A lone arginine stands out from the largely hydrophobic helical surface that this antibody Fv addressed, on an Acetobacterium protein containing an alpha-isopropylmalate synthase regulatory domain. All structures and effects described here are a structural model's predictions, plausible but untested by experiment.

Target: MSSRSGSGVIDALYGAIMEAIGAPIELIDYRINSLSRGKGSLGKVTAQIRCDDQLFSGKAIEQDVMRASALALINAVNKMLLK

Starting Fv: VH: QVQLQESGPGLVKPSETLSLTCTVSGGSIIGALNHWGWIRQPPGKGLEWIGSISPTRRTYYNPSLKSRVTISVDTSKNQFSLKMNSMTAADTAVYYCARLSLDLDLLLEMLTDLPFEYWGQGTLVTVSS VL: QSALTQPPSVSGAPGQRVAISCTGSSANIGAGNLVHWYQQLPRTAPKLLIYGNDKRASGVPDRFSGSQSGTSASLVITGLQPEDEADYFCQSYDNSLNAKVFGTGTKVTVL

Numbering runs sequentially along each chain. The heavy chain made the starting interface: CDR-H1 lay mainly along the target's Ile74 to Leu82, CDR-H2 met the turn at Ile21 to Ala23, and CDR-H3 spread from Val9 through Ala20 and across to Met66, Leu71 and that arginine, Arg67. This design was the first reference, meaning the best so far, on which each variant was built and against which it was judged.

The first variant combined heavy Arg58Ser and Thr112Ile, and ranked worse. The original side chains had rested against the target's Gly22 and Ala16, respectively. The variant could not be placed reliably, so neither replacement could be singled out.

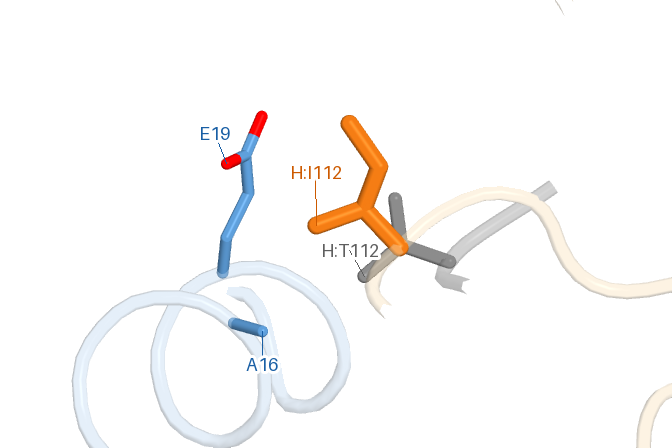
Heavy Thr112Ile near Ala16 and Glu19, with the old side chain gray, the new one orange and target residues blue. Throughout, dashed lines are the polar contacts of just the one model drawn; only those that persist from model to model count as bonds in the text.

Heavy His35Leu, Pro55Phe and Thr112Tyr together were predicted to impair binding severely. The pose was uncertain, but leucine cannot reproduce the histidine's hydrogen bond to the backbone of target Ala20, and two added aromatic rings may have crowded the interface.

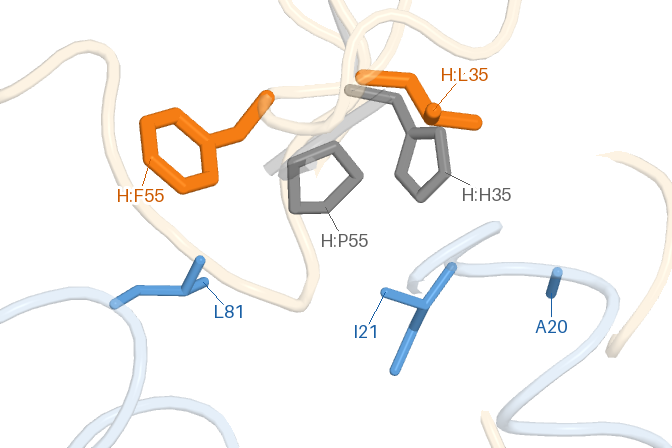
Heavy Pro55Phe and His35Leu with target Ala20, Ile21 and Leu81.

With heavy Ala32Val and Met110Pro plus light Lys55Glu, the design ranked far worse. Ala32 had sat against target Val77, its backbone hydrogen-bonded to Asn78, while Met110 covered Val9, Ala12 and Leu13. The light-chain lysine had no lasting contact. No dependable pose emerged, though branching at 32 or a proline at 110 could have disturbed the fit.

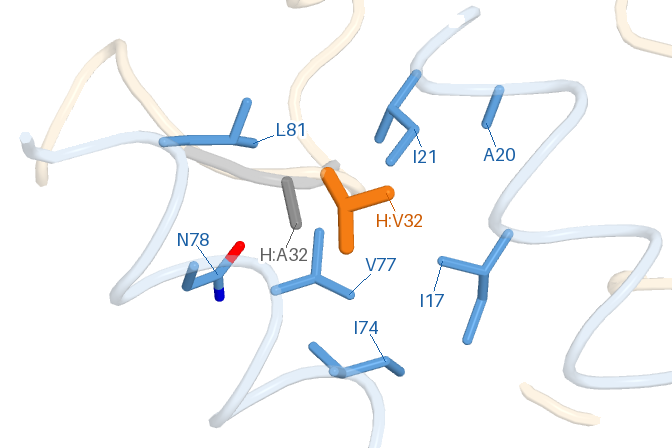
Heavy Ala32Val among target Ile21, Ile74, Val77 and Asn78.

Heavy Leu107Arg, on its own, ranked worse. The leucine had touched target Ile17. The arginine's position remained unresolved, but a charge probably suited this nonpolar spot poorly.

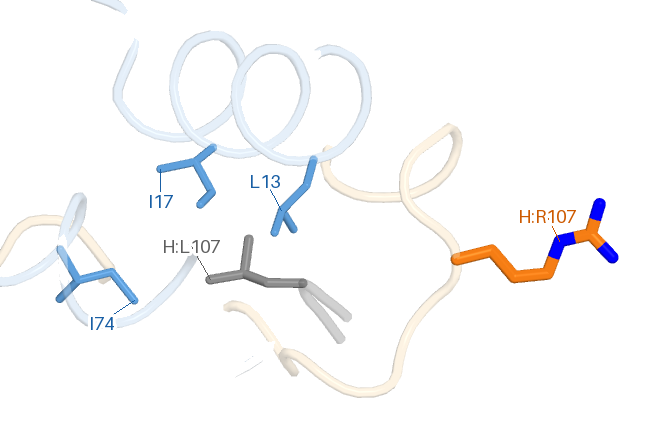
Heavy Leu107Arg, overlaid on the earlier pose, with target Leu13, Ile17 and Ile74.

Pairing heavy Ile30Asp with Ala32Lys brought a large predicted impairment of binding. Both introduced charges where nonpolar side chains had met the target's Val77, Leu81 and Leu82. That mismatch was a plausible cause, although the model found no convincing pose.

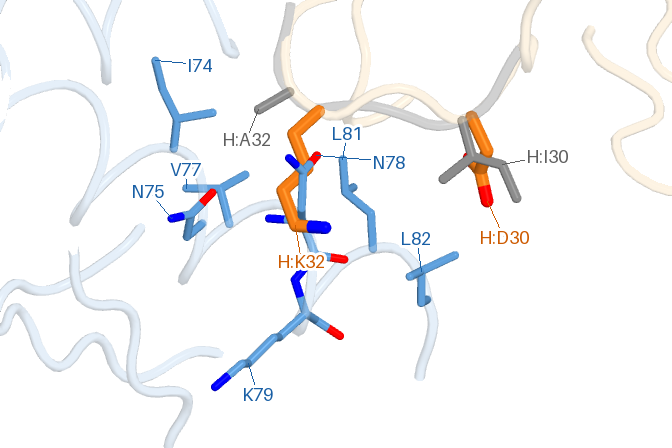
Heavy Ala32Lys and Ile30Asp, overlaid on the earlier pose, with target Val77, Asn78, Leu81 and Leu82.

Heavy Asp105Glu, Leu111Gln and Leu114Pro ranked far better and were carried forward. The aspartate had only grazed target Arg67, whereas glutamate, one methylene longer, formed a salt bridge with it. Positions 111 and 114 had no persistent target contact before or after. The bridge was the visible gain, but the other two replacements may have helped by shaping the loop.

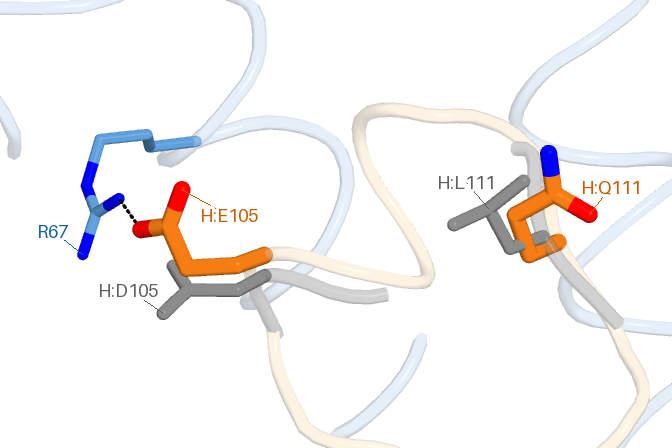
Heavy Asp105Glu and Leu111Gln with target Arg67.

Against this new reference, heavy Leu108Lys was predicted to impair binding. The lysine made a salt bridge to target Asp64 and still touched Met66, but gave up the leucine's contact with Arg67. An ion pair evidently did not make up for the nonpolar packing it displaced.

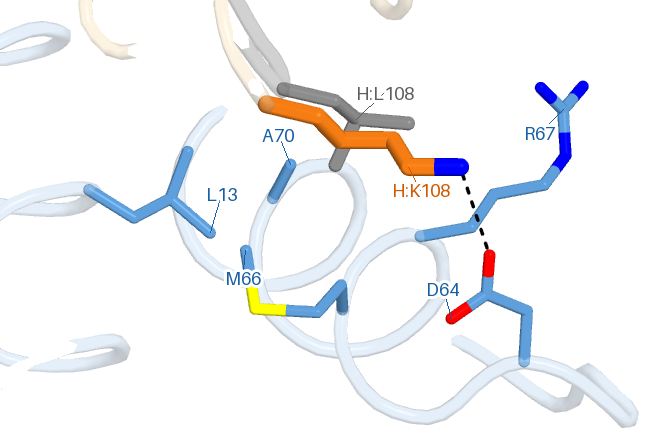
Heavy Leu108Lys with target Asp64, Met66 and Arg67.

Heavy Gly31Asn with Met110Leu ranked better, and both entered the reference. Asparagine, like glycine, only brushed target Asn78 and Leu81. Leucine kept the methionine's contacts with Ala12 and Leu13 and added Ala16, while heavy Leu108 now reached Leu13. Closer packing along this helix was a reasonable explanation, though neither replacement was tested alone.

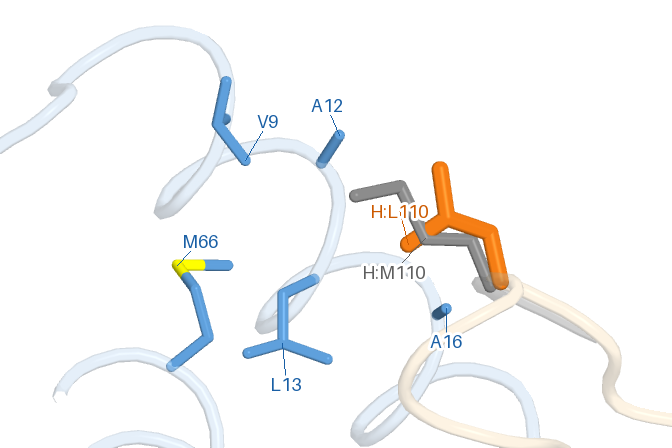
Heavy Met110Leu with target Ala12, Leu13 and Ala16.

The combination of heavy Pro55Phe, Leu108Val and Leu110Pro ranked far worse, leaving no trustworthy pose. It altered a proline that now lay against target Ile21 and shortened both leucines flanking Leu13, so several hydrophobic contacts were at risk together.

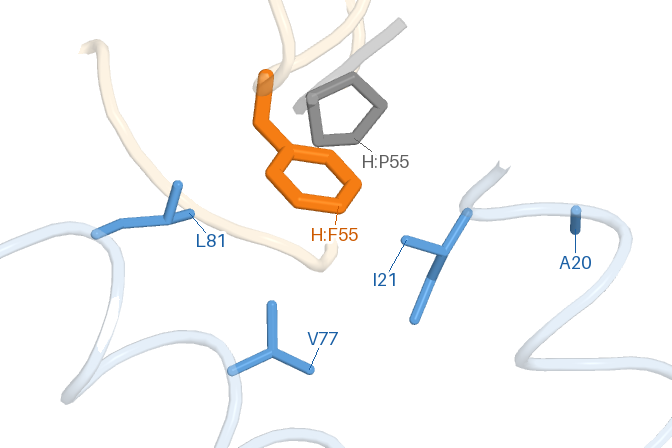
Heavy Pro55Phe with target Ala20, Ile21, Val77 and Leu81.

Heavy Ala32Tyr alone was predicted to impair binding greatly. The tyrosine touched target Ile74 and Asn78, but the Val77 contact and the backbone hydrogen bond to Asn78 disappeared. Heavy Leu102 and Thr112 also lost Ala20, suggesting that the ring wedged the surfaces apart.

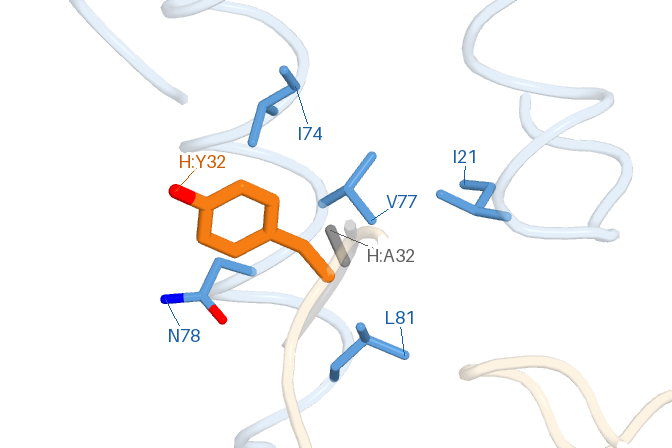
Heavy Ala32Tyr with target Ile74, Val77 and Asn78.

A variant carrying heavy Ile30Thr, Glu109Ala and Leu110Gly ranked worse. Threonine held target Leu81 but not Leu82, and glycine kept just a trace of Ala16 from the patch that leucine had covered. Position 109 stayed free of stable contact. Reduced hydrophobic coverage was the likely cost.

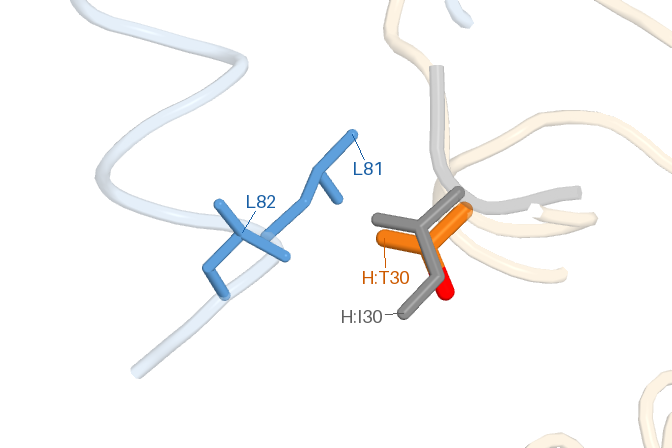
Heavy Ile30Thr with target Leu81 and Leu82.

For heavy Ser54Arg, Pro55Gly and Leu110Val, the ranking was far worse. Arginine leaned on target Ile21 but traded the serine's hydrogen bond to that residue's backbone for one to Ala20. Glycine lost Ile21, and valine fell short of Leu13. Heavy Ile30, Leu102 and Thr112 also shed contacts, with Leu82, Ala20 and Glu19 respectively, as though the whole interface had shifted.

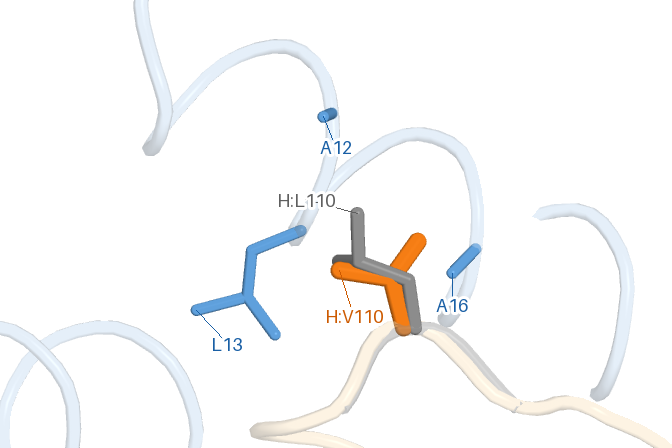
Heavy Leu110Val with target Ala12, Leu13 and Ala16.

Heavy Pro55Gly with Leu104Met was predicted to impair binding. Methionine retained target Arg67 and Leu71 and added Ala70, but glycine again abandoned Ile21, and heavy Leu102 left Ala20. Losing the proline's packing and rigidity may have outweighed the gain, although methionine could have been a liability too.

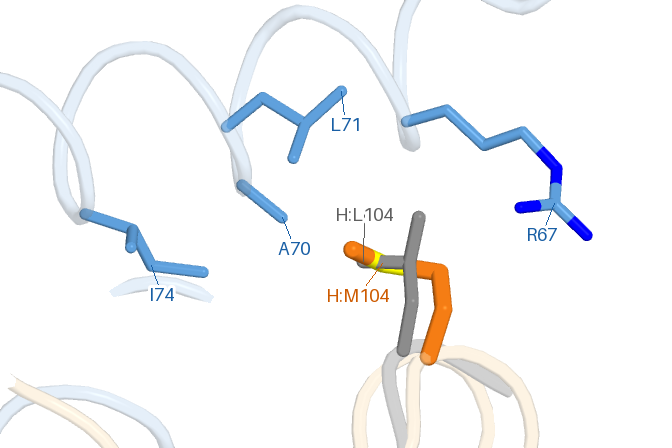
Heavy Leu104Met with target Arg67, Ala70 and Leu71.

Heavy Asp113Glu left the ranking essentially unchanged and was not kept. Neither acid engaged the target consistently, so the extra length apparently had nothing to reach.

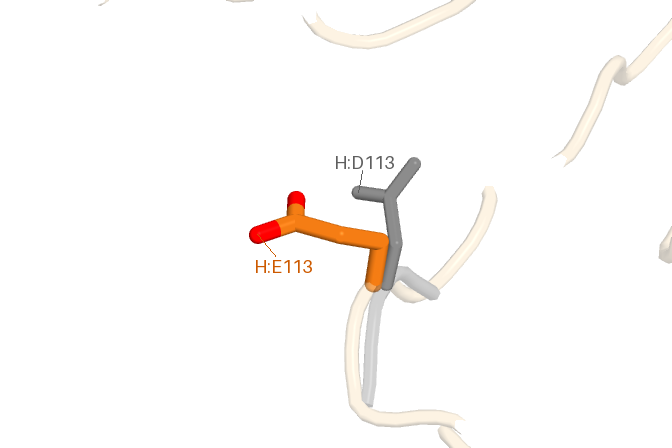
Heavy Asp113Glu, with no target residue close enough to draw.

Heavy Ala32Tyr, now joined by Leu104Lys, ranked far worse. Lysine put a positive charge where leucine had met target Arg67 and Leu71, which might be repulsive. However, the pose was unreliable, and the tyrosine had already been very costly by itself.

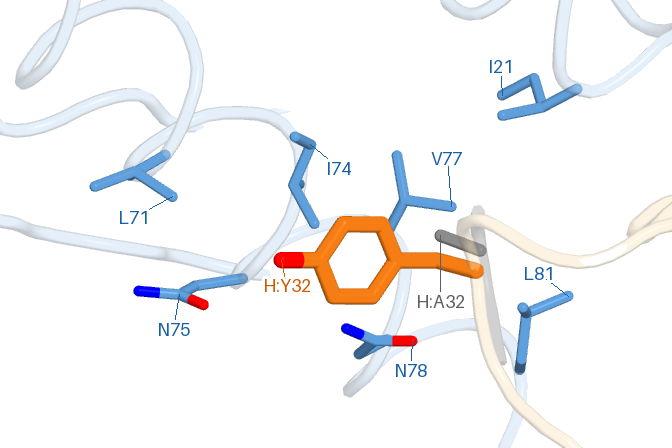
Heavy Ala32Tyr, overlaid on the earlier pose, with target Ile74, Val77 and Asn78.

Heavy Leu102Ile ranked about level with the reference, which stayed in place. Either isomer covered target Ala20. Heavy Leu107 picked up Ala16 as Leu110 released it, and Thr112 lost Glu19, a reshuffling with little apparent net effect.

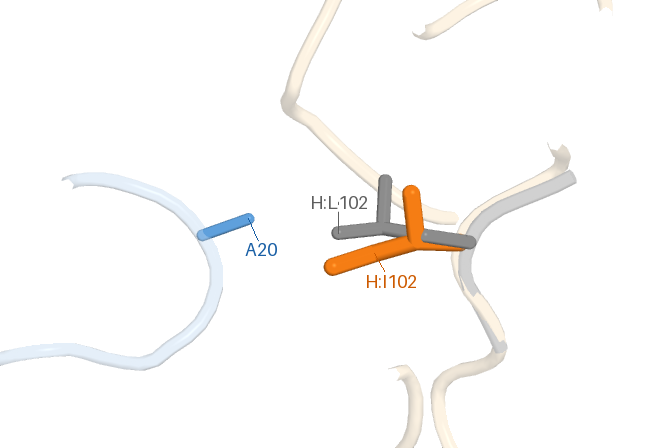
Heavy Leu102Ile with target Ala20.

Heavy Thr112Ile, this time alone, made little difference to predicted binding and was set aside. Isoleucine covered target Ala16, Glu19 and Ala20 as threonine had, although heavy Leu102 lost Ala20 and Leu110 lost Ala16. This tolerance cast suspicion on Arg58Ser in the first variant, though the background had since changed.

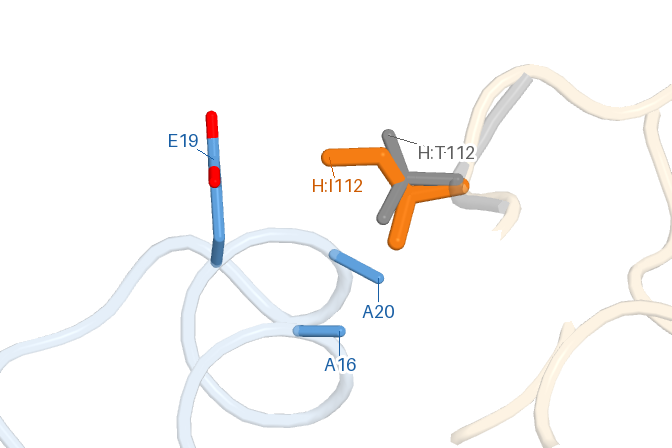
Heavy Thr112Ile with target Ala16, Glu19 and Ala20.

Heavy Pro115Phe was predicted to improve binding and was retained. Neither residue made lasting contact with the target. Elsewhere, heavy Thr56 gained a hydrogen bond between its backbone and that of target Ile21, while Leu107 lost Ile17. The contacts did not really explain the result, which may have come from a change in how CDR-H3 was supported.

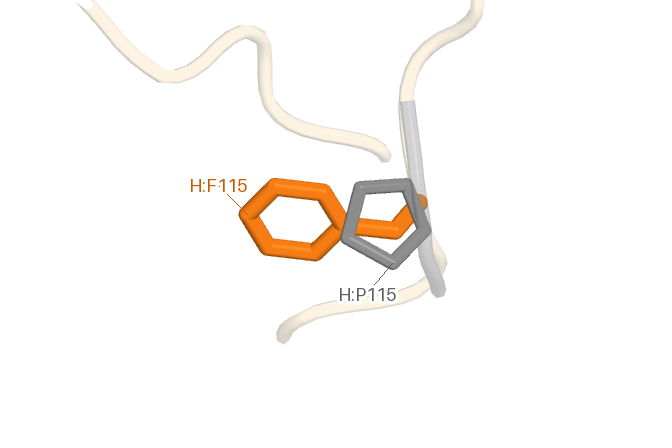
Heavy Pro115Phe, with no target residue close enough to draw.

That variant was the best overall, ranking far better than the start with a confidently modelled interface. It carried heavy Gly31Asn, Asp105Glu, Met110Leu, Leu111Gln, Leu114Pro and Pro115Phe, with the light chain unchanged.

Final Fv: VH: QVQLQESGPGLVKPSETLSLTCTVSGGSIINALNHWGWIRQPPGKGLEWIGSISPTRRTYYNPSLKSRVTISVDTSKNQFSLKMNSMTAADTAVYYCARLSLDLELLLELQTDPFFEYWGQGTLVTVSS VL: QSALTQPPSVSGAPGQRVAISCTGSSANIGAGNLVHWYQQLPRTAPKLLIYGNDKRASGVPDRFSGSQSGTSASLVITGLQPEDEADYFCQSYDNSLNAKVFGTGTKVTVL

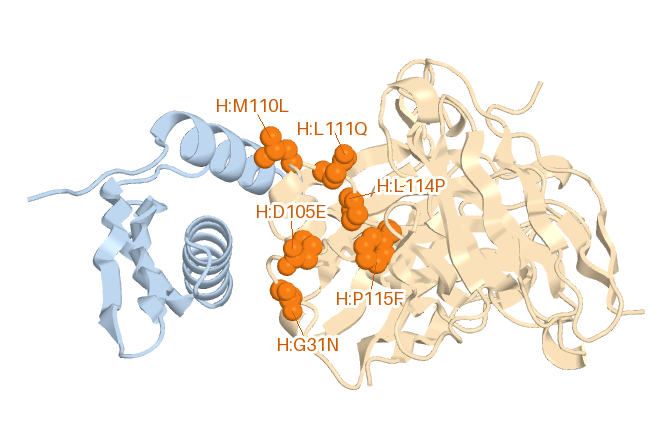
The final complex, with the target pale blue, the binder pale orange and side chains that differ from the start as orange spheres.

For this target, the predictions favored close nonpolar packing with a few well-placed polar links. In CDR-H3, that meant leucines at heavy 104, 108 and 110 over the target's Leu71, Met66 and Leu13, leucine or isoleucine at 102 over Ala20, and a glutamate at 105 long enough to reach Arg67. Heavy 112 accepted isoleucine as well as threonine, whose hydroxyl bonded to Glu19 in the final model. Toward the end of the target's last helix, the favored arrangement was heavy Ile30 against Leu81 and Leu82, Leu33 against Ile74, and a small alanine at 32, its backbone bonded to Asn78. Heavy His35, Ser54 and Thr56 supplied hydrogen bonds to the target backbone at Ala20 and Ile21, with Pro55 and Arg58 nestled alongside.

The predictions argued most directly against a bulky ring at heavy 32 and positive charge at 107 or 108. With less certainty, because those replacements came in groups, they also disfavored polar residues at 30, removing Pro55 and shrinking Leu110. Positions away from the target still deserved attention, since phenylalanine at heavy 115 was favored without any steady contact of its own.